The target is a clan AA aspartic protease from Thermoprotei, possibly a single domain of it: MPVRLRIAIRSRLSGKELLVKALVNTGFTSDTPDIAVPVPLAEALGLWPIPREAISVSMETGGGVVEGYVVPQALVVRVVAEDRVSREVVANALINPHIGEVLISDYLAEELGIQILYPRRGIWRFADEQRERRSA

The starting binder is a nanobody, numbered sequentially along its chain: QVQLVESGGGLVQVGGSLRLSCVVSGSVSNILAIGWYRQAPGKRREMVADIYDDGETDYAGSVKGRFTISRDNAKKTSYLQMNNVKPEDTGVYYCRLVTRGIYWGQGTQVTVSS

Co-folded model of the target and the binder:
């Protein structure tokens, strides 16, 4: 089972904040802290219709290349576990009209201090702890 | 200072009903979620129900169809309606608030007797 985390996402543009489930997708690699969001969530965060700061981009998917939008450094992300929160990380919002859930890049997961231990079993931990935690 | 006060716990017969309340006091902005966790003797604390800012809810499988979480934003209160209670529902029920951080109430005891 893949690892899903509960995360708080706050828009730096609108100030709106939501708590959602996000998939830590090991196939979503990046050189920057990226978070992919579906359009309904982008709307809820005030990022849809796309703001002036948005950049059109081609996104690689398992089914090919699709058009999406990046709003650089638009979101502040933290992981919300049962008993603690992670540090906050400023992330680029990748608005992807072809996904149904929030995806966290491997770079963003590392910056949040998350280690995936057993992806099939849904086991992860905070990098500064020994306590293992289950997928949300 | 944020404070959470649970109430409504007590003794309830198997098959009965009980309503828990959690009042959030203090200066609080951006309540992202209010939820209920429980801890039975010798067990880890487990999620029972959460309600999010957008009104969506999440339930532990063991309570689906029997428990209902709700909130009253004007009163800053979350309710857990516990119906058709079972012995396994016995434990201390904690209110949990997610905002900038995570806050816990002191807990309220629920004891299900036959």
């Amino acid at each position: 089972m893949p690892v899903r985390l509960r995360i708080a996402i706050r828009s730096r543009l609108s100030g709106k904040e939501l708590l959602v489930k996000a998939l830590v997708n090991t196939g979503f690699t990046s050189d920057t802290p990226d978070i992919a969001v579906p359009v309904p969530l982008a709307e809820a965060l005030g990022l849809w219709p796309i703001p002036r700061e948005a950049i059109s981009v081609s996104m690689e998917t398992g089914g090919g290349v699709v058009e999406g939008y990046v709003v650089p450094q638009a979101l502040v992300v933290r992981v919300v576990a049962e008993d603690r929160v992670s540090r906050e990380v400023v992330a680029n919002a990748l608005i992807n009209p072809h996904i149904g859930e929030v995806l966290i890049s491997d770079y963003l997961a590392e910056e949040l201090g998350i280690q995936i231990l057993y992806p099939r079993r849904g086991i992860w931990r905070f990098a500064d702890e020994q306590r293992e935690r289950r997928s949300a | 200072q944020v404070q959470l006060v649970e109430s409504g716990g007590g003794l309830v017969q198997v098959g009965g009903s009980l309503r828990l309340s959690c009042v959030v006091s203090g200066s609080v902005s951006n309540i992202l979620a209010i939820g209920w966790y429980r801890q039975a003797p010798g067990k880890r604390r487990e999620m029972v129900a959460d309600i999010y800012d957008d009104g969506e809810t999440d339930y532990a499988g063991s309570v689906k169809g029997r428990f209902t979480i709700s909130r009253d934003n004007a009163k800053k209160t979350s309710y857990l309606q516990m119906n058709n209670v079972k012995p396994e529902d016995t434990g201390v029920y904690y209110c949990r608030l997610v905002t900038r951080g995570i806050y816990w109430g002191q807990g309220t005891q629920v004891t299900v007797s036959s």

The site on the target spans strand residues Arg6, Ala8, Glu17 to Lys21 and Arg78, and loop residues Val80 to Val85 and Arg131. At the start, the binder's CDR1 and CDR2 lie against the strands, while CDR3 runs along Arg78 and the loop that follows it. All structures and binding effects here come from computer modelling, not from measurement. Each design is compared with its parent, the best design up to that point.

What does L32V/Y52E do to the starting binder? It is predicted to impair binding severely. In the parent, CDR1 Leu32 rests on the target's Glu17, Leu18 and Leu19, while CDR2 Tyr52 lies against Leu19 and Arg6 and hydrogen-bonds to the latter. The new design has no reliable pose. Shortening the leucine and trading the ring for a charge may leave Leu19 poorly covered.

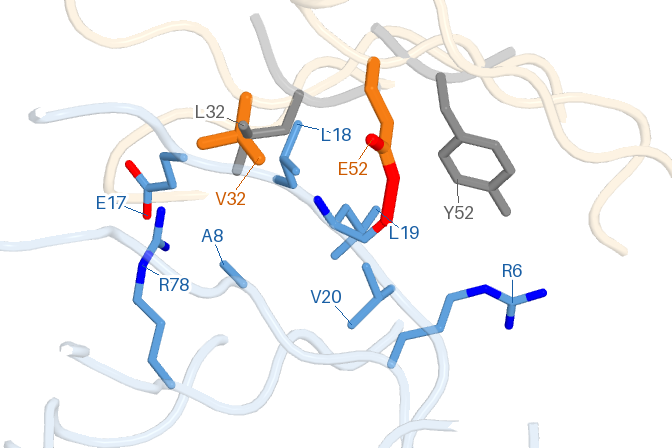
L32V/Y52E near the target's Arg6, Glu17, Leu18 and Leu19, with old side chains in gray, new ones in orange and target residues in blue. Each close-up shows one of several predicted models, with close polar atoms joined by dashes; the text goes by what most predictions agree on, which may be fewer bonds.

How does D58N/I102L fare? This pair is predicted to impair binding greatly. CDR2 Asp58 only grazes the target's Arg6, whereas CDR3 Ile102 nestles against Val80, Asp83, Arg84 and Val85. The model cannot place the new design with confidence. Leucine's different branching might fit the loop badly, though the lost negative charge could also matter.

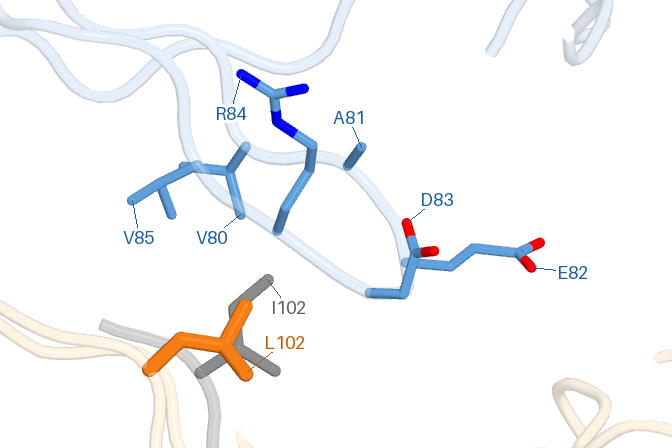
I102L beside the target loop from Val80 to Val85.

What follows from D54N/T99I? Binding is predicted to improve. Position 54 in CDR2 has no lasting target contact in either form, and position 99 in CDR3 keeps its backbone hydrogen bond to the target's Arg78. The binder's Arg100 gains a salt bridge to the target's Glu88, although it also approaches the positive Arg78. The replacements may act indirectly, but their own contacts do not explain the gain. This design becomes the parent.

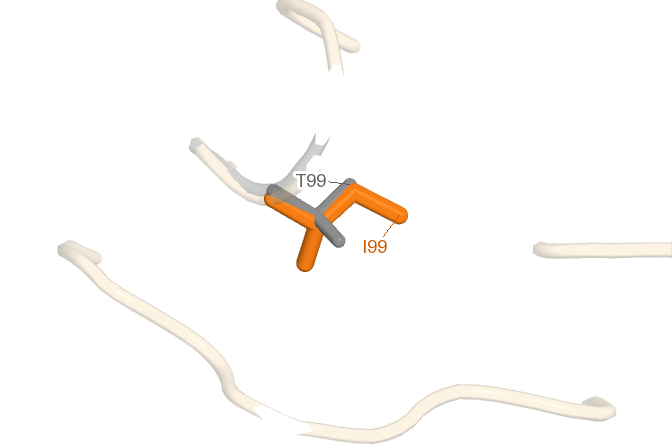
T99I, with no target residue near enough to be drawn.

What is the effect of L32M/R100G? It is predicted to impair binding sharply. In CDR1, Met32 still meets the target's Glu17 and Leu19 but exchanges Leu18 for Ala8. In CDR3, Gly100 keeps the backbone bond to Arg78 and loses the salt bridge to Glu88. Removing a positive charge from beside the target's Arg10 and Arg78 does not compensate, and glycine may also loosen the loop.

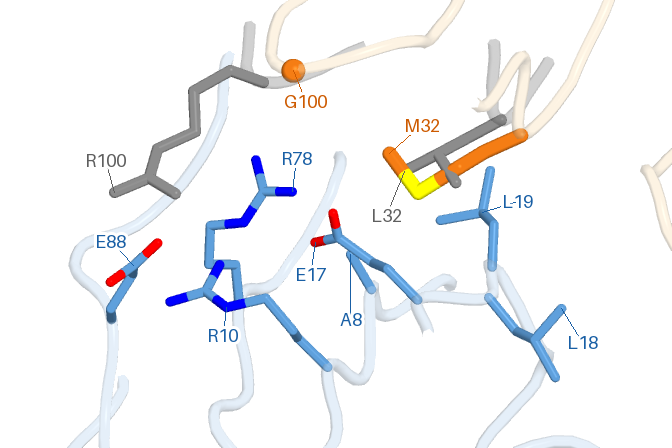
L32M/R100G with the target's Ala8, Arg10, Glu17, Leu19, Arg78 and Glu88.

How does R96Y/I102V compare with the parent? These CDR3 replacements are predicted to impair binding heavily, and no dependable pose emerges. The parent's Arg96 lies against the target's Glu82 and hydrogen-bonds to the backbone of Ala81 and Glu82. Tyrosine lacks its charge and array of donors, while valine at 102 offers less surface to the target's Val80 and Val85.

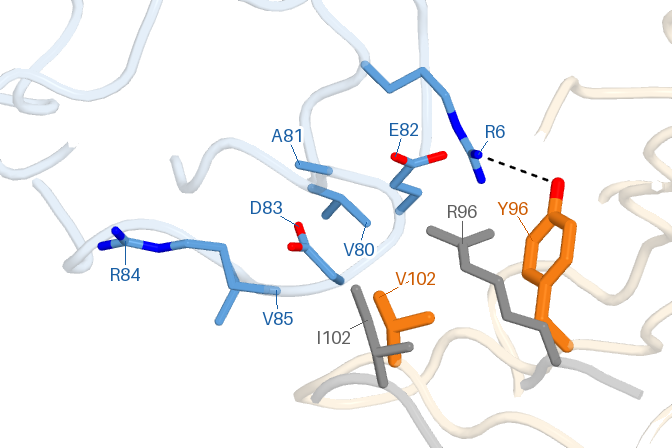
R96Y/I102V along the target's Val80 to Val85.

What happens with Y52W/R96N? The pair is predicted to impair binding by a wide margin, leaving the pose uncertain. Tryptophan keeps a ring at 52 but may be too bulky for tyrosine's place against the target's Arg6 and Leu19. Asparagine at 96 can donate hydrogen bonds, yet is probably too short to reach the backbone of the target's Ala81 and Glu82.

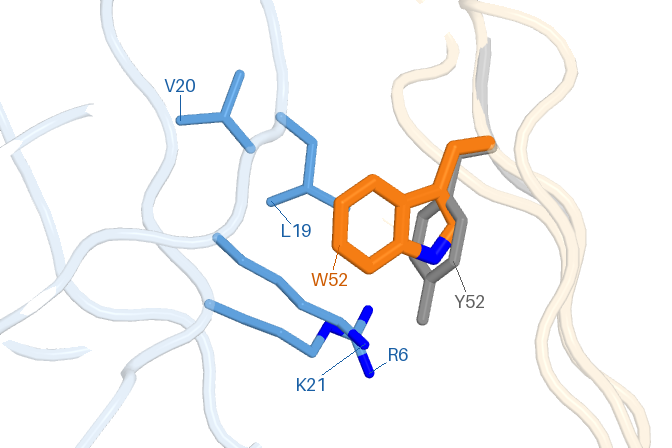
Y52W near the target's Arg6, Leu19, Val20 and Lys21.

Where does D58K/R96T lead? It is predicted to impair binding severely, with no trustworthy placement. In this parent, Asp58 forms a salt bridge with the target's Arg6, which lysine would turn into a repulsion. Threonine at 96 also gives up arginine's reach toward the target's Ala81 and Glu82. Either change could account for the result.

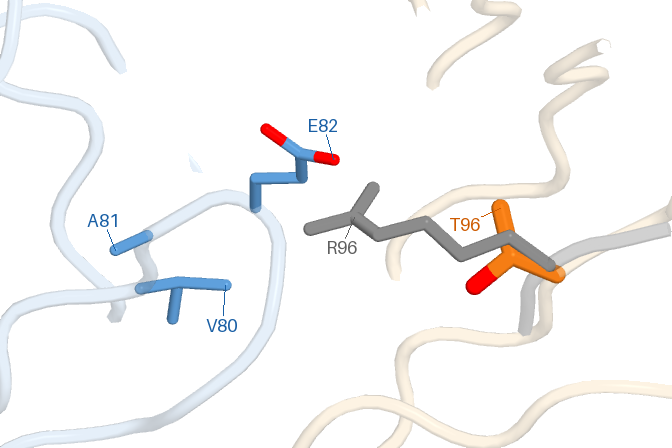
R96T laid onto the parent's pose, beside the target's Val80, Ala81 and Glu82.

What does Y52G/R96I bring? Binding is predicted to be greatly impaired, and the model settles on no clear pose. Glycine at 52 has no side chain to lay on the target's Arg6 and Leu19, and isoleucine at 96 cannot offer side-chain hydrogen bonds to the target's backbone. The binder probably loses support on both sides of the site.

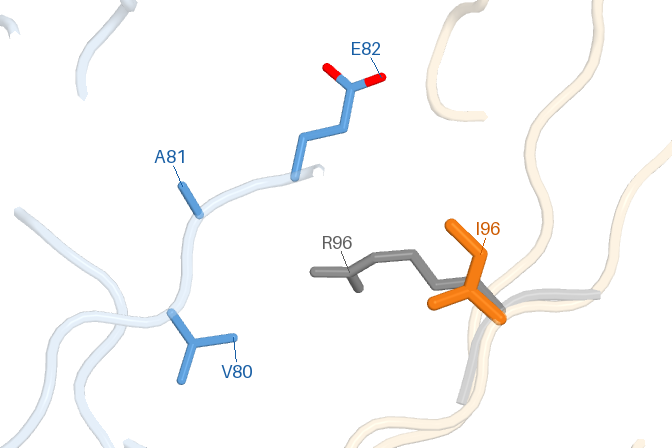
R96I laid onto the parent's pose, near the target's Val80, Ala81 and Glu82.

How does the binder respond to Y52L/R96H? This design is predicted to impair binding strongly and cannot be positioned reliably. Leucine at 52 is hydrophobic but lacks the flat ring that covers the target's Arg6 and Leu19. Histidine at 96 is shorter than arginine and mostly neutral, so it is likely a poor partner for the target's Glu82.

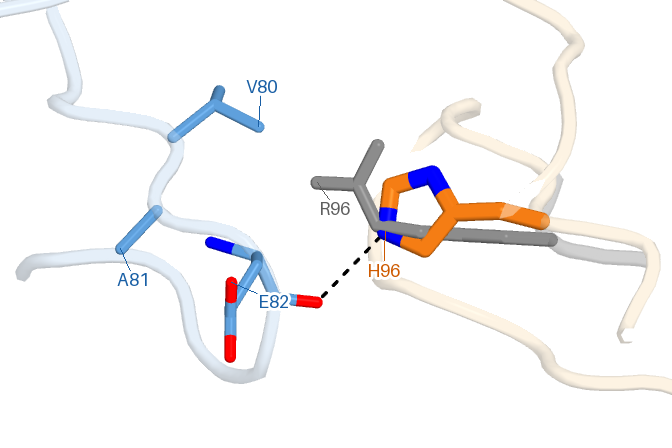
R96H facing the target's Val80, Ala81 and Glu82.

What comes of A33Y/Y52V? It is predicted to impair binding drastically, with no convincing pose. CDR1 Ala33 just brushes the target's Leu19, so tyrosine there may be crowded, while valine at 52 would cover less of Arg6 and Leu19. A ring at 33 does not appear to stand in for the ring at 52.

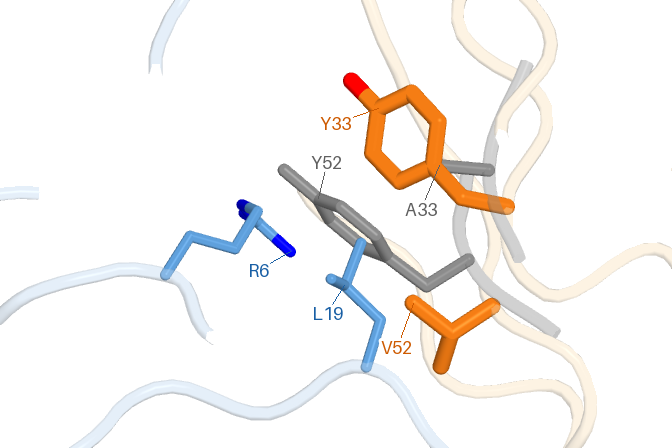
A33Y/Y52V around the target's Arg6 and Leu19.

What is the effect of D53N/G101D? The pair is predicted to improve binding greatly. In CDR2, Asp53 only skims the target's Glu17 and Leu18, but Asn53 hydrogen-bonds to the backbone of Glu17 and Leu19 and rests on Leu18. Position 101 in CDR3 remains in marginal contact with the target's Val85. Elsewhere, the binder's Asn54 now meets Val20, Leu32 lets go of Leu18, and Arg100 no longer crowds Arg78.

Unlike aspartate, asparagine can both donate and accept hydrogen bonds, which suits a strand edge, and it brings no negative charge near the target's Glu17. That is a plausible source of the gain, although neither replacement is tested alone. Both are carried into the new parent.

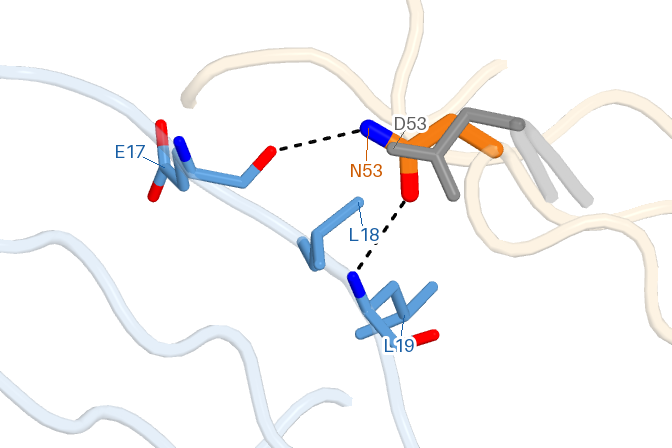
D53N alongside the target's Glu17, Leu18 and Leu19.

How does N30D/R100F turn out? It is predicted to impair binding heavily. Position 30 in CDR1 still grazes the target's Glu17, now with a like charge. Phe100 keeps the backbone bond to Arg78 and spreads over the target's Ala8, Ile9, Arg10, Arg78 and Glu88, while the binder's Tyr52 regains a hydrogen bond to Arg6. These added contacts do not explain the decline, which may reflect the extra acid or a nonpolar ring among charged residues.

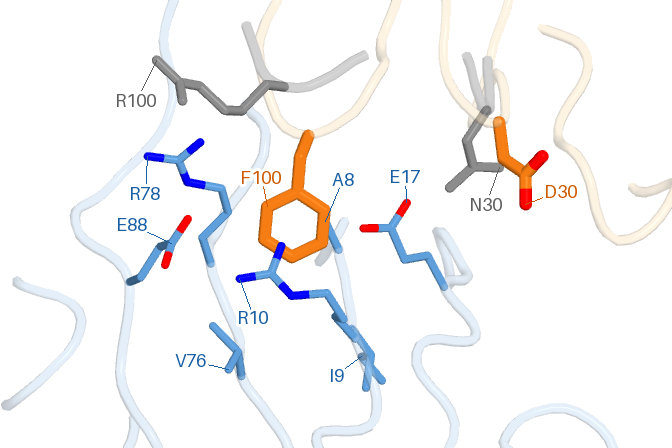
N30D/R100F with the target's Ala8, Ile9, Arg10, Glu17, Arg78 and Glu88.

What does R96V/I99S do? It is predicted to impair binding. Val96 loses arginine's hold on the target's Ala81 and Glu82, whereas Ser99 keeps the backbone bond to Arg78. The binder's Arg45 and Glu56 lose their salt bridges to Glu82 and Arg6 respectively, and Asn54 leaves Val20, although Asp50 picks up a bridge to Arg6. The loosened grip around Glu82 is a likely cause.

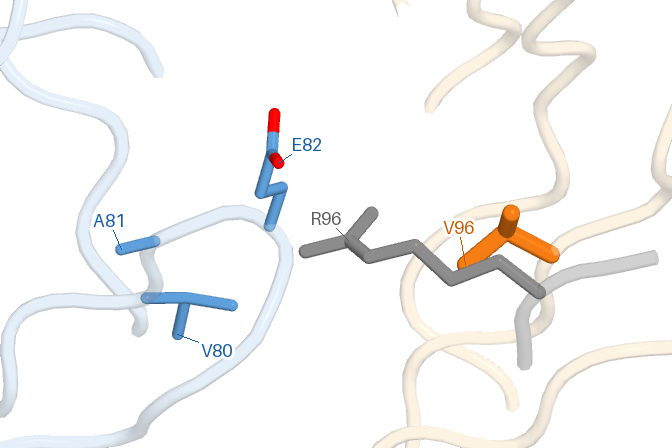
R96V near the target's Val80, Ala81 and Glu82.

How does D58Y/I102V measure up? Binding is predicted to be severely impaired. Tyr58 leans on the target's Lys21 but forfeits aspartate's salt bridges to Arg6 and Lys21, and Val102 only skims the loop that isoleucine fits against. The binder's Leu32 and Tyr37 also lose Leu19 and Glu82 respectively, and Arg100 nears Arg78 again. Tyr52 gains contacts with Arg6 and Val20, and the binder's Arg44 moves away from Arg131, but these seem too little to compensate.

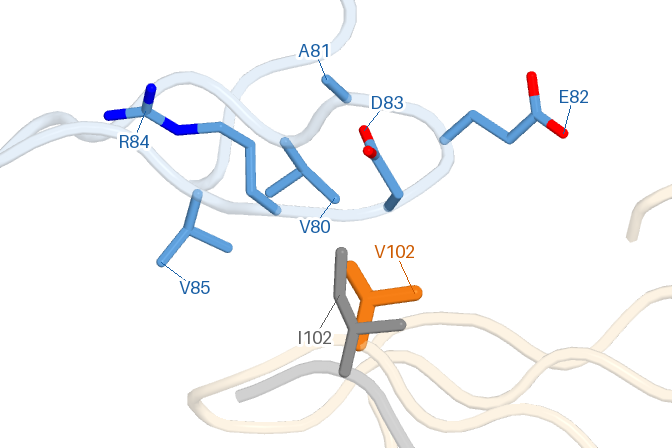
I102V beside the target's Val80 to Val85.

What results from R100A/I102W? These CDR3 replacements are predicted to impair binding greatly, and the pose becomes unreliable. In this parent, Arg100 holds the target's Arg78 through its backbone, which alanine could in principle still do. Tryptophan at 102 may be too large for isoleucine's place against the target's Val80 and Val85.

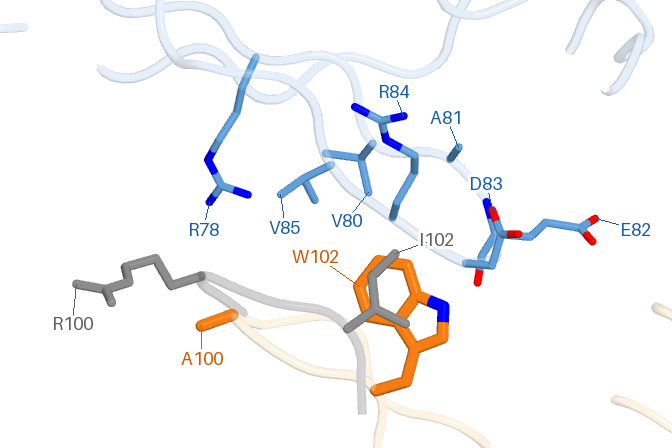
R100A/I102W with the target's Arg78 and Val80 to Val85.

What happens with L32N/I102W? The design is predicted to impair binding sharply and yields no credible pose. Asparagine at 32 puts a polar group where leucine lies on the target's Glu17 and Leu19, and tryptophan again may overfill the space at 102. Their separate effects are unknown.

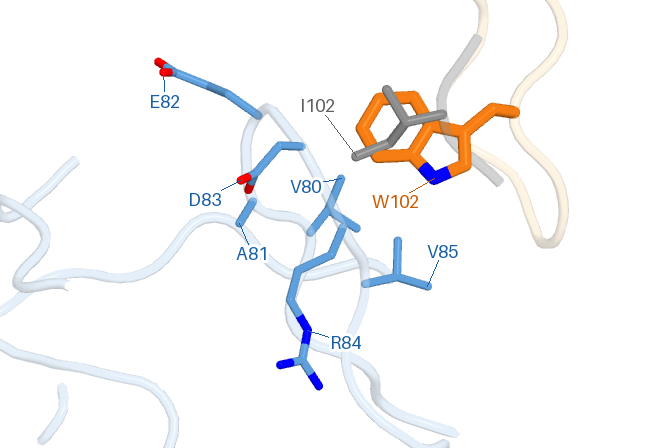
I102W against the target's Val80 to Val85.

The best design overall carries D53N/D54N/T99I/G101D. It has a confidently modelled interface and is predicted to bind far better than the starting nanobody.

Its sequence is: QVQLVESGGGLVQVGGSLRLSCVVSGSVSNILAIGWYRQAPGKRREMVADIYNNGETDYAGSVKGRFTISRDNAKKTSYLQMNNVKPEDTGVYYCRLVIRDIYWGQGTQVTVSS

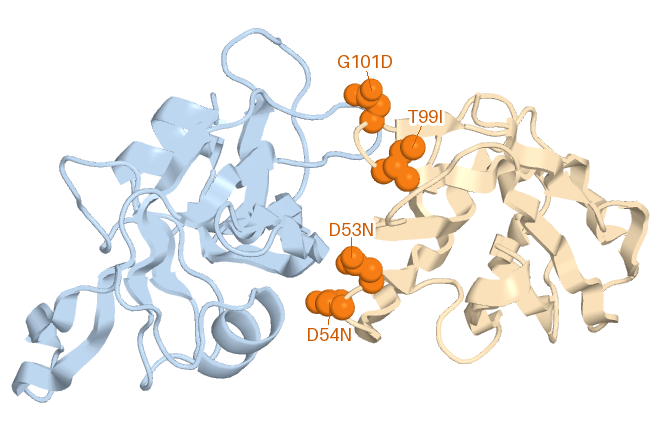
The whole final complex, with the target in pale blue, the binder in pale orange and side chains that differ from the start as orange spheres.

Because every design changes two positions, the preferences of individual residues remain inferences. Along the target's strands, the predictions favor neutral amides at binder positions 53 and 54, with Asn53 bonding to the backbone of Glu17 and Leu19 and Asn54 resting on Val20. They also favor Leu32 and Tyr52 covering Leu19, and the acidic Glu56 and Asp58 facing the basic patch of Arg6 and Lys21.

Along the target's loop, they favor a long, positive hydrogen-bond donor, Arg96, at Ala81 and Glu82, with framework Tyr37, Arg45 and Trp104 also surrounding Glu82. Val98 and Ile102 supply compact hydrophobic surfaces against Val80, and Ile102 extends to Val85. Positions 99 and 100 hold the target's Arg78 through their backbones, with isoleucine and arginine the favored side chains.

The predictions argue against negative charge beside the target's Glu17, against removing the binder's acid at 58, and against changing the size or shape of the side chains at 32, 52, 96, 100 and 102, since every design that does so is predicted to bind less well than its parent.